Q: The target is a LuxR-family transcriptional regulator from Alteromonadales, possibly just one domain of it: MKDKNKLIKLLDIADTCIRANSNSDSISNILAKTNELLPFQAATIAIDTKIDFALTEKQQIFTQNLSEEWQEIYFQRKFFNQDPILNAISNTTSAVDWRAATSQANYISDDFKQMSKKYVGNDGLSILVKTDAGSTLISLVMSENELGAEHNQLIEYIAPHIHEVFNRQGENIRKSLWKPNLSKRELEVLNWAKEGKSNWDISLILAISERTVKFHFSNIFKKLEVVNRSQSIARAIHFGLVSV

The starting design is a 94-residue minibinder: MDKDDREELIYELILMLLRLIRPAFARRRDRRDDDDDDDDRDRDRKEFRKFRRAFLKNDDDDLDEIIDYLKKFIRRVRRRLRKYKRRRRDDDDD

The predicted pose of the binder on its target:
């Protein structure tokens, strides 16, 4: 990649990711700039707090120009169980060409072949970025134009910066999108509960009434959308609100 | 080194910087990161934006200066990443 104009566009995409706010307008702007350098017909960004990525209905998914009907069919028919792209990305940190992944698949149902060809075609690139903070899957639906080594390099330079938009300290977009903000006192109560302390124990430790401890749990349950203490601890650990 | 060689080196250094700067801005999961690490990340972000603006305006007169700037920036980022990896390794060994 020796084209100065392509380097300027790569640097602009990276800078845009560095400055990005945690909202859909920022993601759309990044994808628009990406499309100028690496043209695509549609894009998907799937975000997971787990490093071992598993595509499910419960993940946060950002899409641009992707058929809602395709998204519904994909999850309703559980195509994630046979999708050769998902198998291929689990084995590499490099970009995955869709035709290459499909040609190496052991089994793809006729239903999946027909529906995927109808909605997204056969040409695309996917990449999975993994860090300690989690994983981000980026998929680009491409035209039937040639895909080559340069396209793989471009997405490999861009994808890590998109991933970091969701991991930024101070804004922690990944955690803000998936969970409510607990207060300092609520975190203290929950941390002691994780250590097995009773409401009475916590009241003594924090020098507050047991009734006040129960009030904090009530707020924690509402904010985490859980119904009991054990669920609140498990969910807080899952979202990184408290340490294991 | 002629102009074409300098431009190729600048190209390679920018690609190297793009690969390195992702982990330099990475969120830390544990709460052991101190304020100095956060200040370094903010400084690197500002430096990257400053470099980008300068590179856009470059008129080819100061290619050696750009090369020196990129080398220094890359060294600083690499040193910070090595410190980060070493602290994580020490924590795991404990």
């Amino acid at each position: 990649m020796k084209d100065k104009n392509k380097l300027i566009k790569l640097l602009d995409i990276a800078d845009t990711c560095i400055r990005a706010n945690s909202n859909s307008d920022s993601i759309s702007n990044i994808l628009a700039k990406t499309n100028e350098l690496l043209p695509f017909q549609a894009a998907t960004i799937a975000i997971d707090t787990k490093i071992d990525f598993a595509l499910t209905e419960k993940q946060q998914i950002f899409t641009q120009n992707l058929s809602e009907e395709w998204q519904e069919i994909y999850f309703q028919r559980k195509f994630f169980n046979q999708d050769p792209i998902l198998n291929a990305i689990s084995n590499t940190t490099s970009a995955v060409d869709w035709r290459a992944a499909t040609s190496q698949a052991n089994y793809i149902s006729d239903d999946f072949k027909q529906m995927s060809k109808k909605y997204v075609g056969n040409d695309g690139l996917s990449i999975l970025v993994k860090t300690d903070a989690g994983s981000t899957l980026i998929s680009l639906v491409m035209s039937e134009n040639e895909l080559g080594a340069e396209h793989n390099q471009l997405i490999e330079y861009i994808a890590p910066h998109i991933h970091e938009v969701f991991n930024r300290q101070g804004e922690n977009i990944r955690k803000s999108l998936w969970k409510p903000n607990l207060s300092k006192r609520e975190l203290e109560v929950l941390n002691w509960a994780k250590e097995g302390k009773s409401n009475w124990d916590i009241s003594l430790i924090l020098a507050i009434s047991e009734r006040t401890v129960k009030f904090h749990f009530s707020n924690i349950f509402k904010k985490l959308e859980v119904v009991n203490r054990s669920q609140s601890i498990a969910r807080a650990i899952h979202f990184g609100l408290v340490s294991v | 080194m002629d102009k074409d060689d300098r431009e190729e080196l600048i190209y390679e250094l920018i690609l190297m910087l793009l690969r390195l700067i992702r982990p330099a801005f990475a969120r830390r999961r544990d709460r052991r990161d101190d304020d100095d690490d956060d200040d370094d990340r903010d400084r690197d972000r500002k430096e990257f934006r400053k470099f980008r603006r300068a590179f856009l305006k470059n008129d080819d007169d100061d290619l050696d200066e750009i090369i020196d700037y990129l080398k220094k920036f890359i060294r600083r980022v690499r040193r910070r990443l090595r410190k980060y990896k070493r602290r994580r390794r020490d924590d795991d060994d404990d």

How does it sit?

A: Every structure and binding outcome here is computed, and none is measured. Binder helix 1 lays I14, L15 and L18 against target L7, L10, L11 and Y157. Helix 2 sets F48 and F55 along the target's N-terminal helix, while its R52 pairs with target D12 and D15. This design is the first incumbent, and all substitutions are in the binder.

Q: Would R22→Y/D38→E outcompete the incumbent?

A: Plausibly not; they look evenly matched. Tyrosine rests on target P160 and E164 as arginine does, suggesting the charge is dispensable. Position 38 has no steady contact either way. Neither substitution is kept.

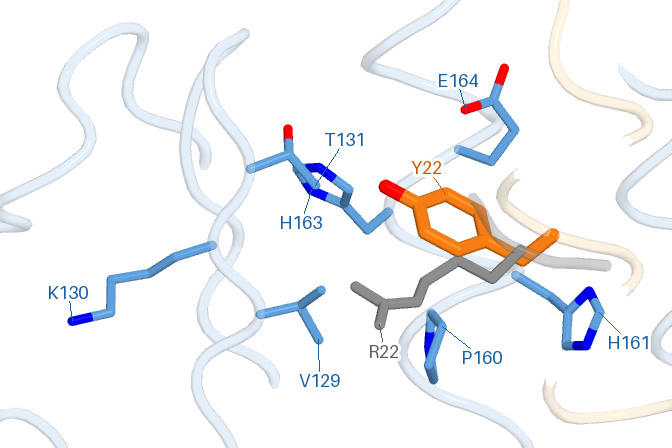
R22→Y near target P160 and E164, with the old side chain gray, the new one orange and target residues blue. In every panel, a dashed line is a polar contact in that particular model; some don't hold up in repeat predictions, and the text doesn't count them.

Q: Is binding lost with Y11→I/F25→K/R29→Y?

A: Yes, predicted binding declines. In the incumbent, these helix 1 residues touch target K2 and L7, I18, and D132, respectively. The mutant has no reliable placement, and the blame cannot be divided.

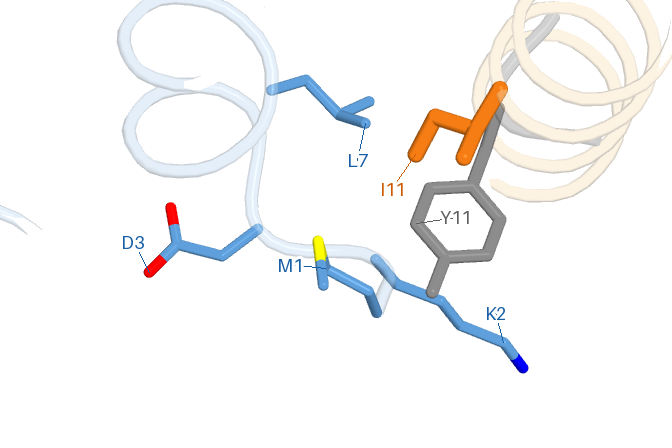
Y11→I overlaid on the incumbent's pose, near target K2 and L7.

Q: Does I14→Y represent an improvement?

A: No, a large predicted regression. I14 nestles against target L7 and L11, whereas the mutant cannot be placed with confidence. A bulky ring with a polar tip probably fits poorly between those leucines.

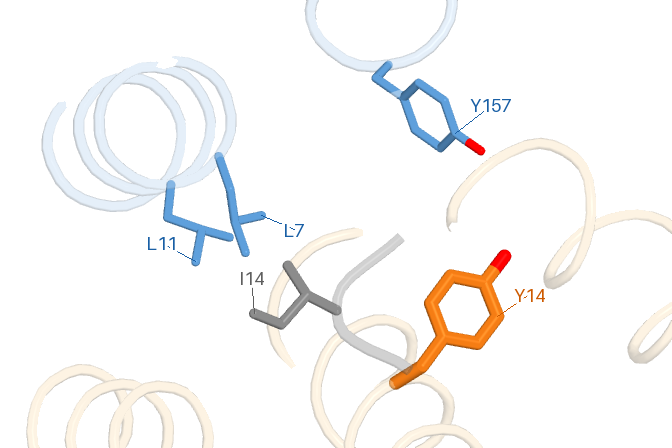
I14→Y beside target L7, L11 and Y157.

Q: Does R45→Q/F48→K reduce the hold on the target?

A: Yes, the modelled hold is greatly reduced, and no dependable pose remains. R45 touches target I18, and F48 covers target L11, A14, D15 and I18. Putting a charge on that mostly greasy patch is a likely cause, though this pair cannot isolate it.

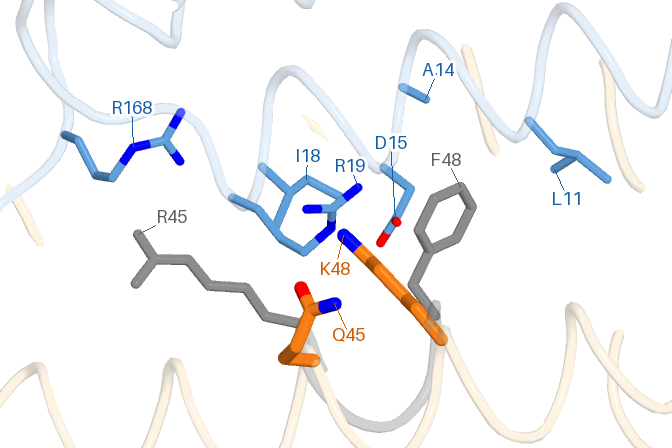
F48→K and R45→Q overlaid on the incumbent's pose, near target L11, A14 and I18.

Q: Would R29→F/D38→L beat the incumbent?

A: Plausibly not; the prediction is about level. Position 29 trades target D132 for Q169, apparently an even exchange, and L38 has no lasting contact. The incumbent stays.

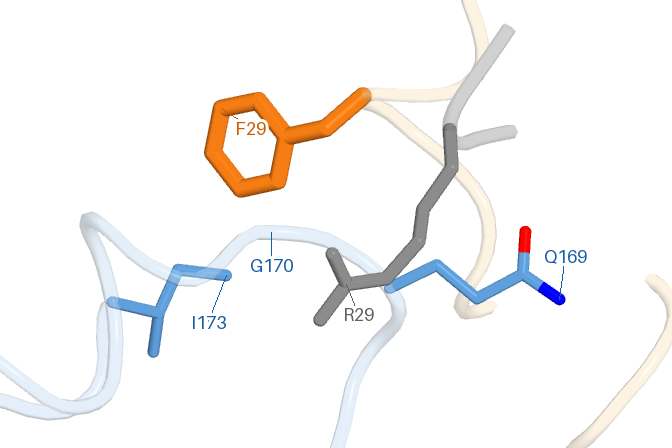
R29→F near target Q169, with the old binder overlaid on the new pose.

Q: Is binding lost with F25→L/A26→V/F51→D?

A: Yes, predicted binding falls sharply. F25 leans on target I18, A26 grazes target E164, and F51 meets target L11. The mutant's position is uncertain. Aspartate beside a leucine could be costly, but the other substitutions may contribute.

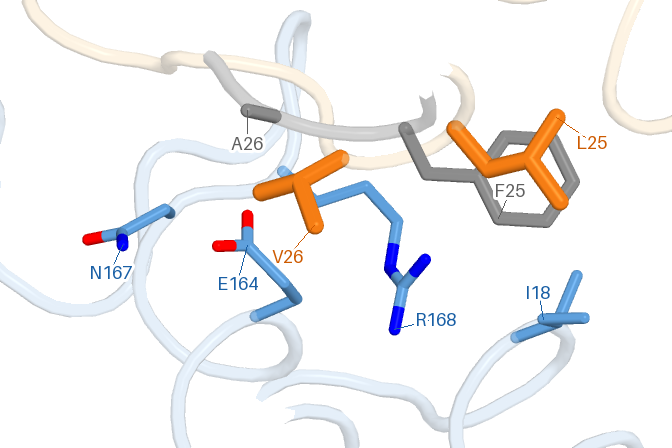
A26→V and F25→L overlaid on the incumbent's pose, near target I18 and E164.

Q: Is D38→E/R41→Y/R45→I an improvement?

A: Yes, a predicted improvement, and all three carry forward. I45 keeps the contact with target I18 while removing a positive charge near target R168. Binder R49 gains a salt bridge to target D15, and positions 38 and 41 make no steady contact. A better hydrophobic match may help, but no substitution earns the credit alone. Relieving repulsion seems insufficient, since that close approach also disappears in both evenly matched mutants.

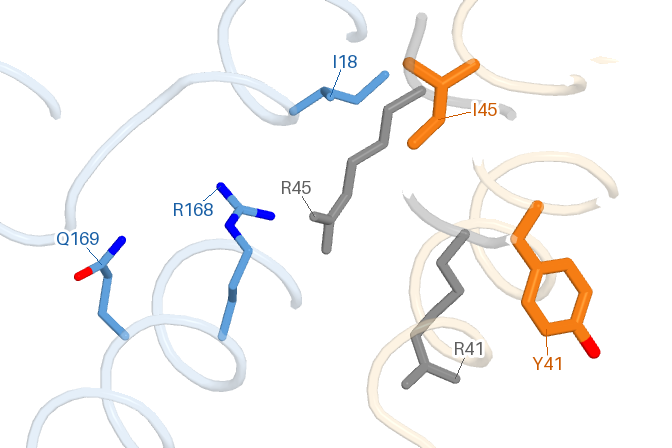
R45→I and R41→Y, with target I18, R168 and Q169.

Q: Does F55→D weaken the hold?

A: Yes, the computed hold is much weaker. F55 spreads across target K4, L7, I8 and L11, and with aspartate no convincing pose emerges. A short, charged side chain presumably cannot replace that broad nonpolar cover.

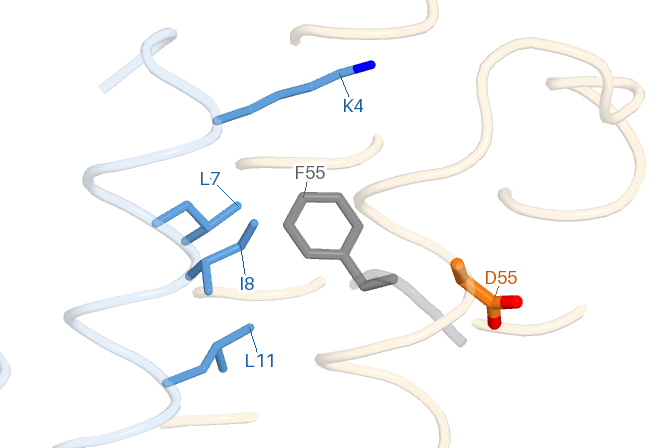
F55→D beside target K4, L7, I8 and L11.

Q: Would R52→K outcompete the incumbent?

A: Yes, plausibly it would, so it becomes the incumbent. Lysine preserves the salt bridges to target D12 and D15 and still touches target L11. Elsewhere, binder E7 hydrogen-bonds to the backbone of target K2, and binder I10 reaches target M1. The slimmer cation may let the helices settle better.

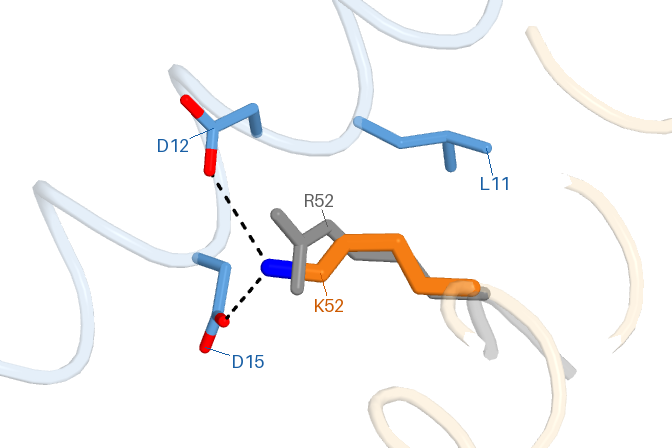
R52→K with target L11, D12 and D15.

Q: Is binding lost with R28→W?

A: No, it is predicted to be preserved. Neither side chain engages the target steadily, so the large ring appears to add nothing. R28 stays.

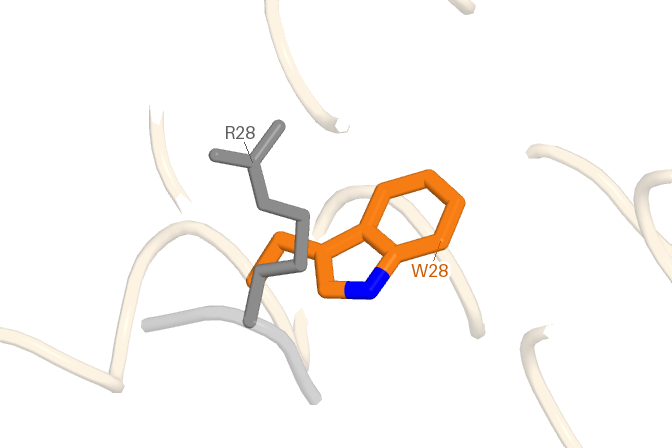
R28→W with the old binder overlaid on the new pose and no target residue close enough to draw.

Q: Does F48→V improve binding?

A: No, the prediction is a large regression. Phenylalanine spans target L11, D15 and I18, while valine only brushes L11. Being hydrophobic seems insufficient here without the ring's reach.

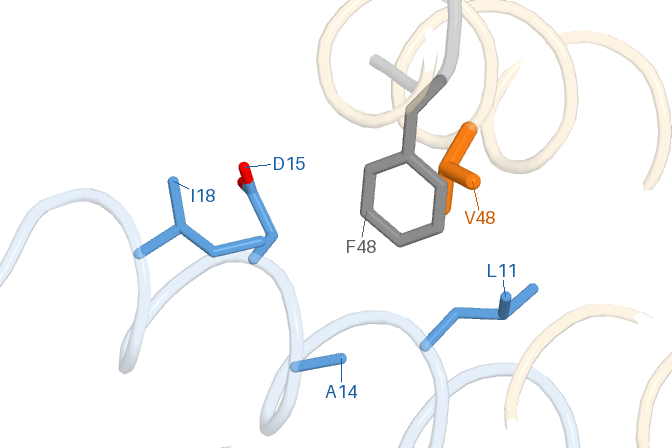
F48→V facing target L11, A14, D15 and I18.

Q: Does F25→Q/K52→L loosen the hold?

A: Yes, the modelled hold is far looser. The binder shifts, and L52 lies against target L7, I8 and L11 without the salt bridges to D12 and D15. Position 25 has no steady contact in either design, which points to the lost charge without proving it responsible.

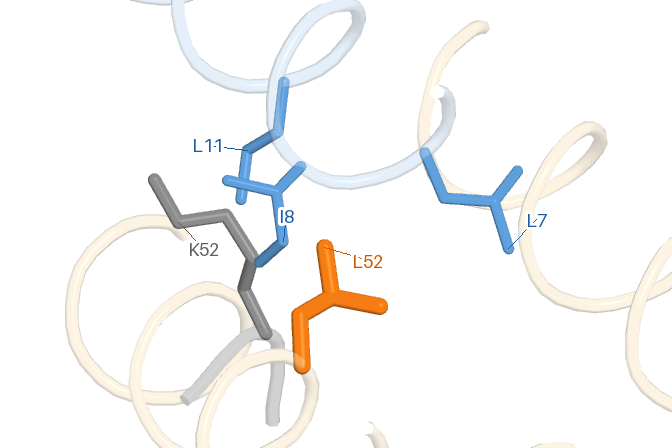
K52→L near target L7, I8 and L11, with the old binder overlaid on the new pose.

Q: Would L15→F outdo the incumbent?

A: Plausibly not; they come out about equal. The ring keeps target Y157 and adds target L10, but binder E7 loses its hydrogen bond to target K2. There seems to be room for bulk without a net reward, and L15 remains.

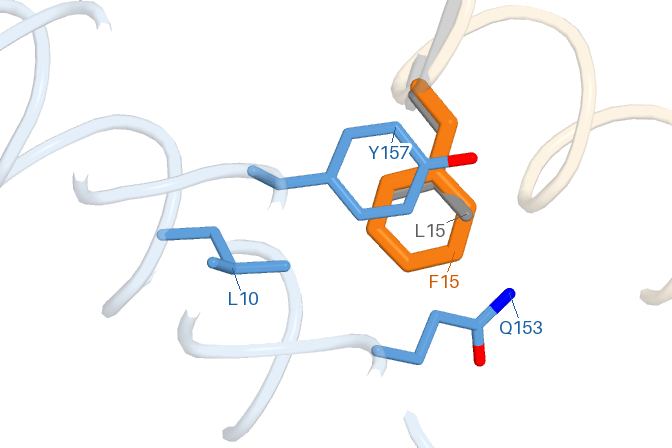
L15→F with target L10, Q153 and Y157.

Q: Is binding lost with I14→W/N58→Q?

A: Yes, predicted binding drops steeply. W14 still touches target L7 and L11, but Q58, in the loop after helix 2, loses a backbone hydrogen bond to target K4. Binder E7 and I10 also release target M1. Crowding at 14 would agree with the tyrosine result, though either substitution could matter.

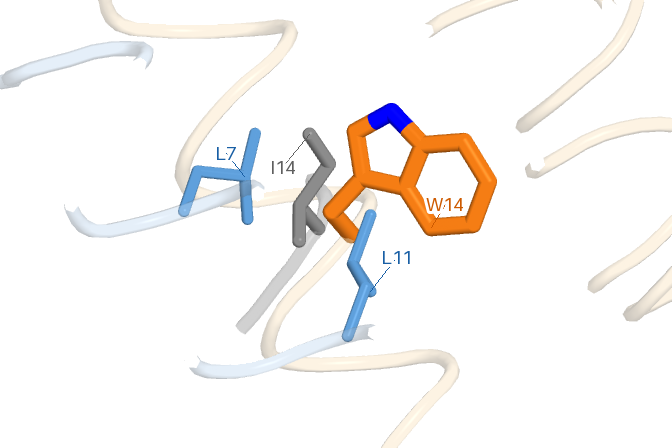
I14→W against target L7 and L11.

Q: Does L56→I/N58→M represent an improvement?

A: Yes, a computed improvement, and both are kept. I56 stays on target I8 and gains a backbone hydrogen bond to target K4. M58 retains its own backbone bond to K4 and adds packing against target M1 and K4. Together they appear to enclose the target's N-terminus more snugly.

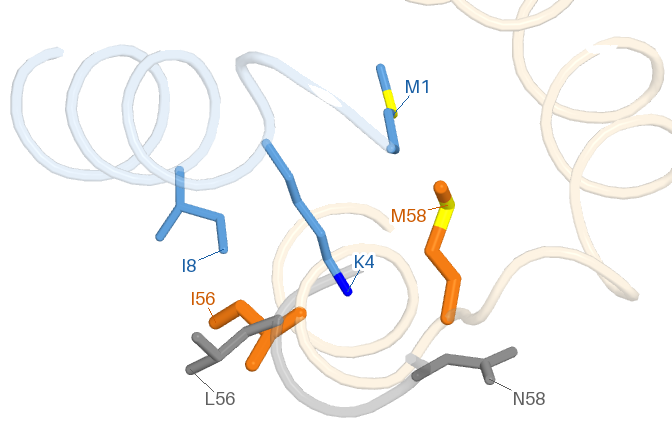
L56→I and N58→M with target M1, K4 and I8.

Q: Does R29→Q/D30→L/F55→W reduce the hold?

A: Yes, the predicted hold is much reduced. Q29 gives up a contact with target R168, and position 30 remains uninvolved. W55 keeps target K4, L7, I8 and L11, but the pose moves and it loses target M1, as do binder E7 and I10. Tryptophan may be too large, although it is not tested alone.

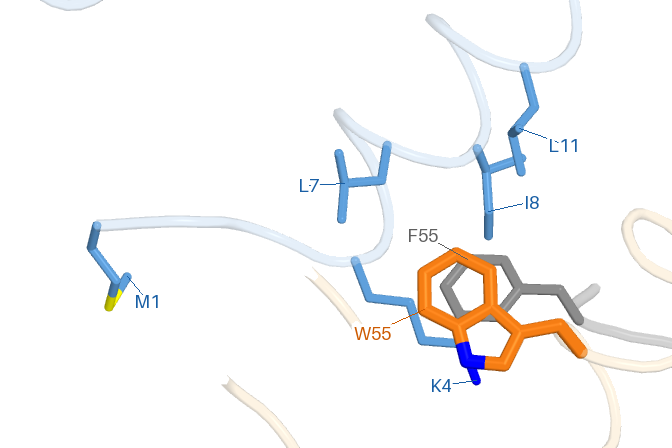
F55→W beside target M1, K4, L7, I8 and L11.

Q: Which design is best overall?

A: The one carrying D38→E/R41→Y/R45→I/R52→K/L56→I/N58→M, predicted to bind far better than the start: MDKDDREELIYELILMLLRLIRPAFARRRDRRDDDDDEDDYDRDIKEFRKFKRAFIKMDDDDLDEIIDYLKKFIRRVRRRLRKYKRRRRDDDDD

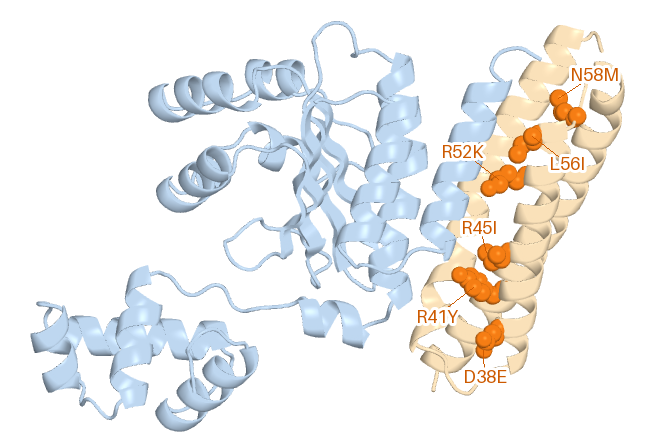
The final complex, with the target pale blue, the binder pale orange and side chains that differ from the start as orange spheres.

Q: What does this target want from a binder?

A: The predictions favor a well-fitted nonpolar face against target L7, I8, L11 and I18, with compact isoleucine at binder position 14 and phenylalanines at 48 and 55. They favor a cation at 52, lysine over arginine, for target D12 and D15. Isoleucine at 45 and the I56/M58 pair near the target's N-terminus also belong to improved designs, though only in combinations. Positions 15, 22 and 28 tolerate aromatic replacements without gain. The predictions argue against large rings at 14, shrinking 48, placing charge on the nonpolar face and giving up the charge at 52.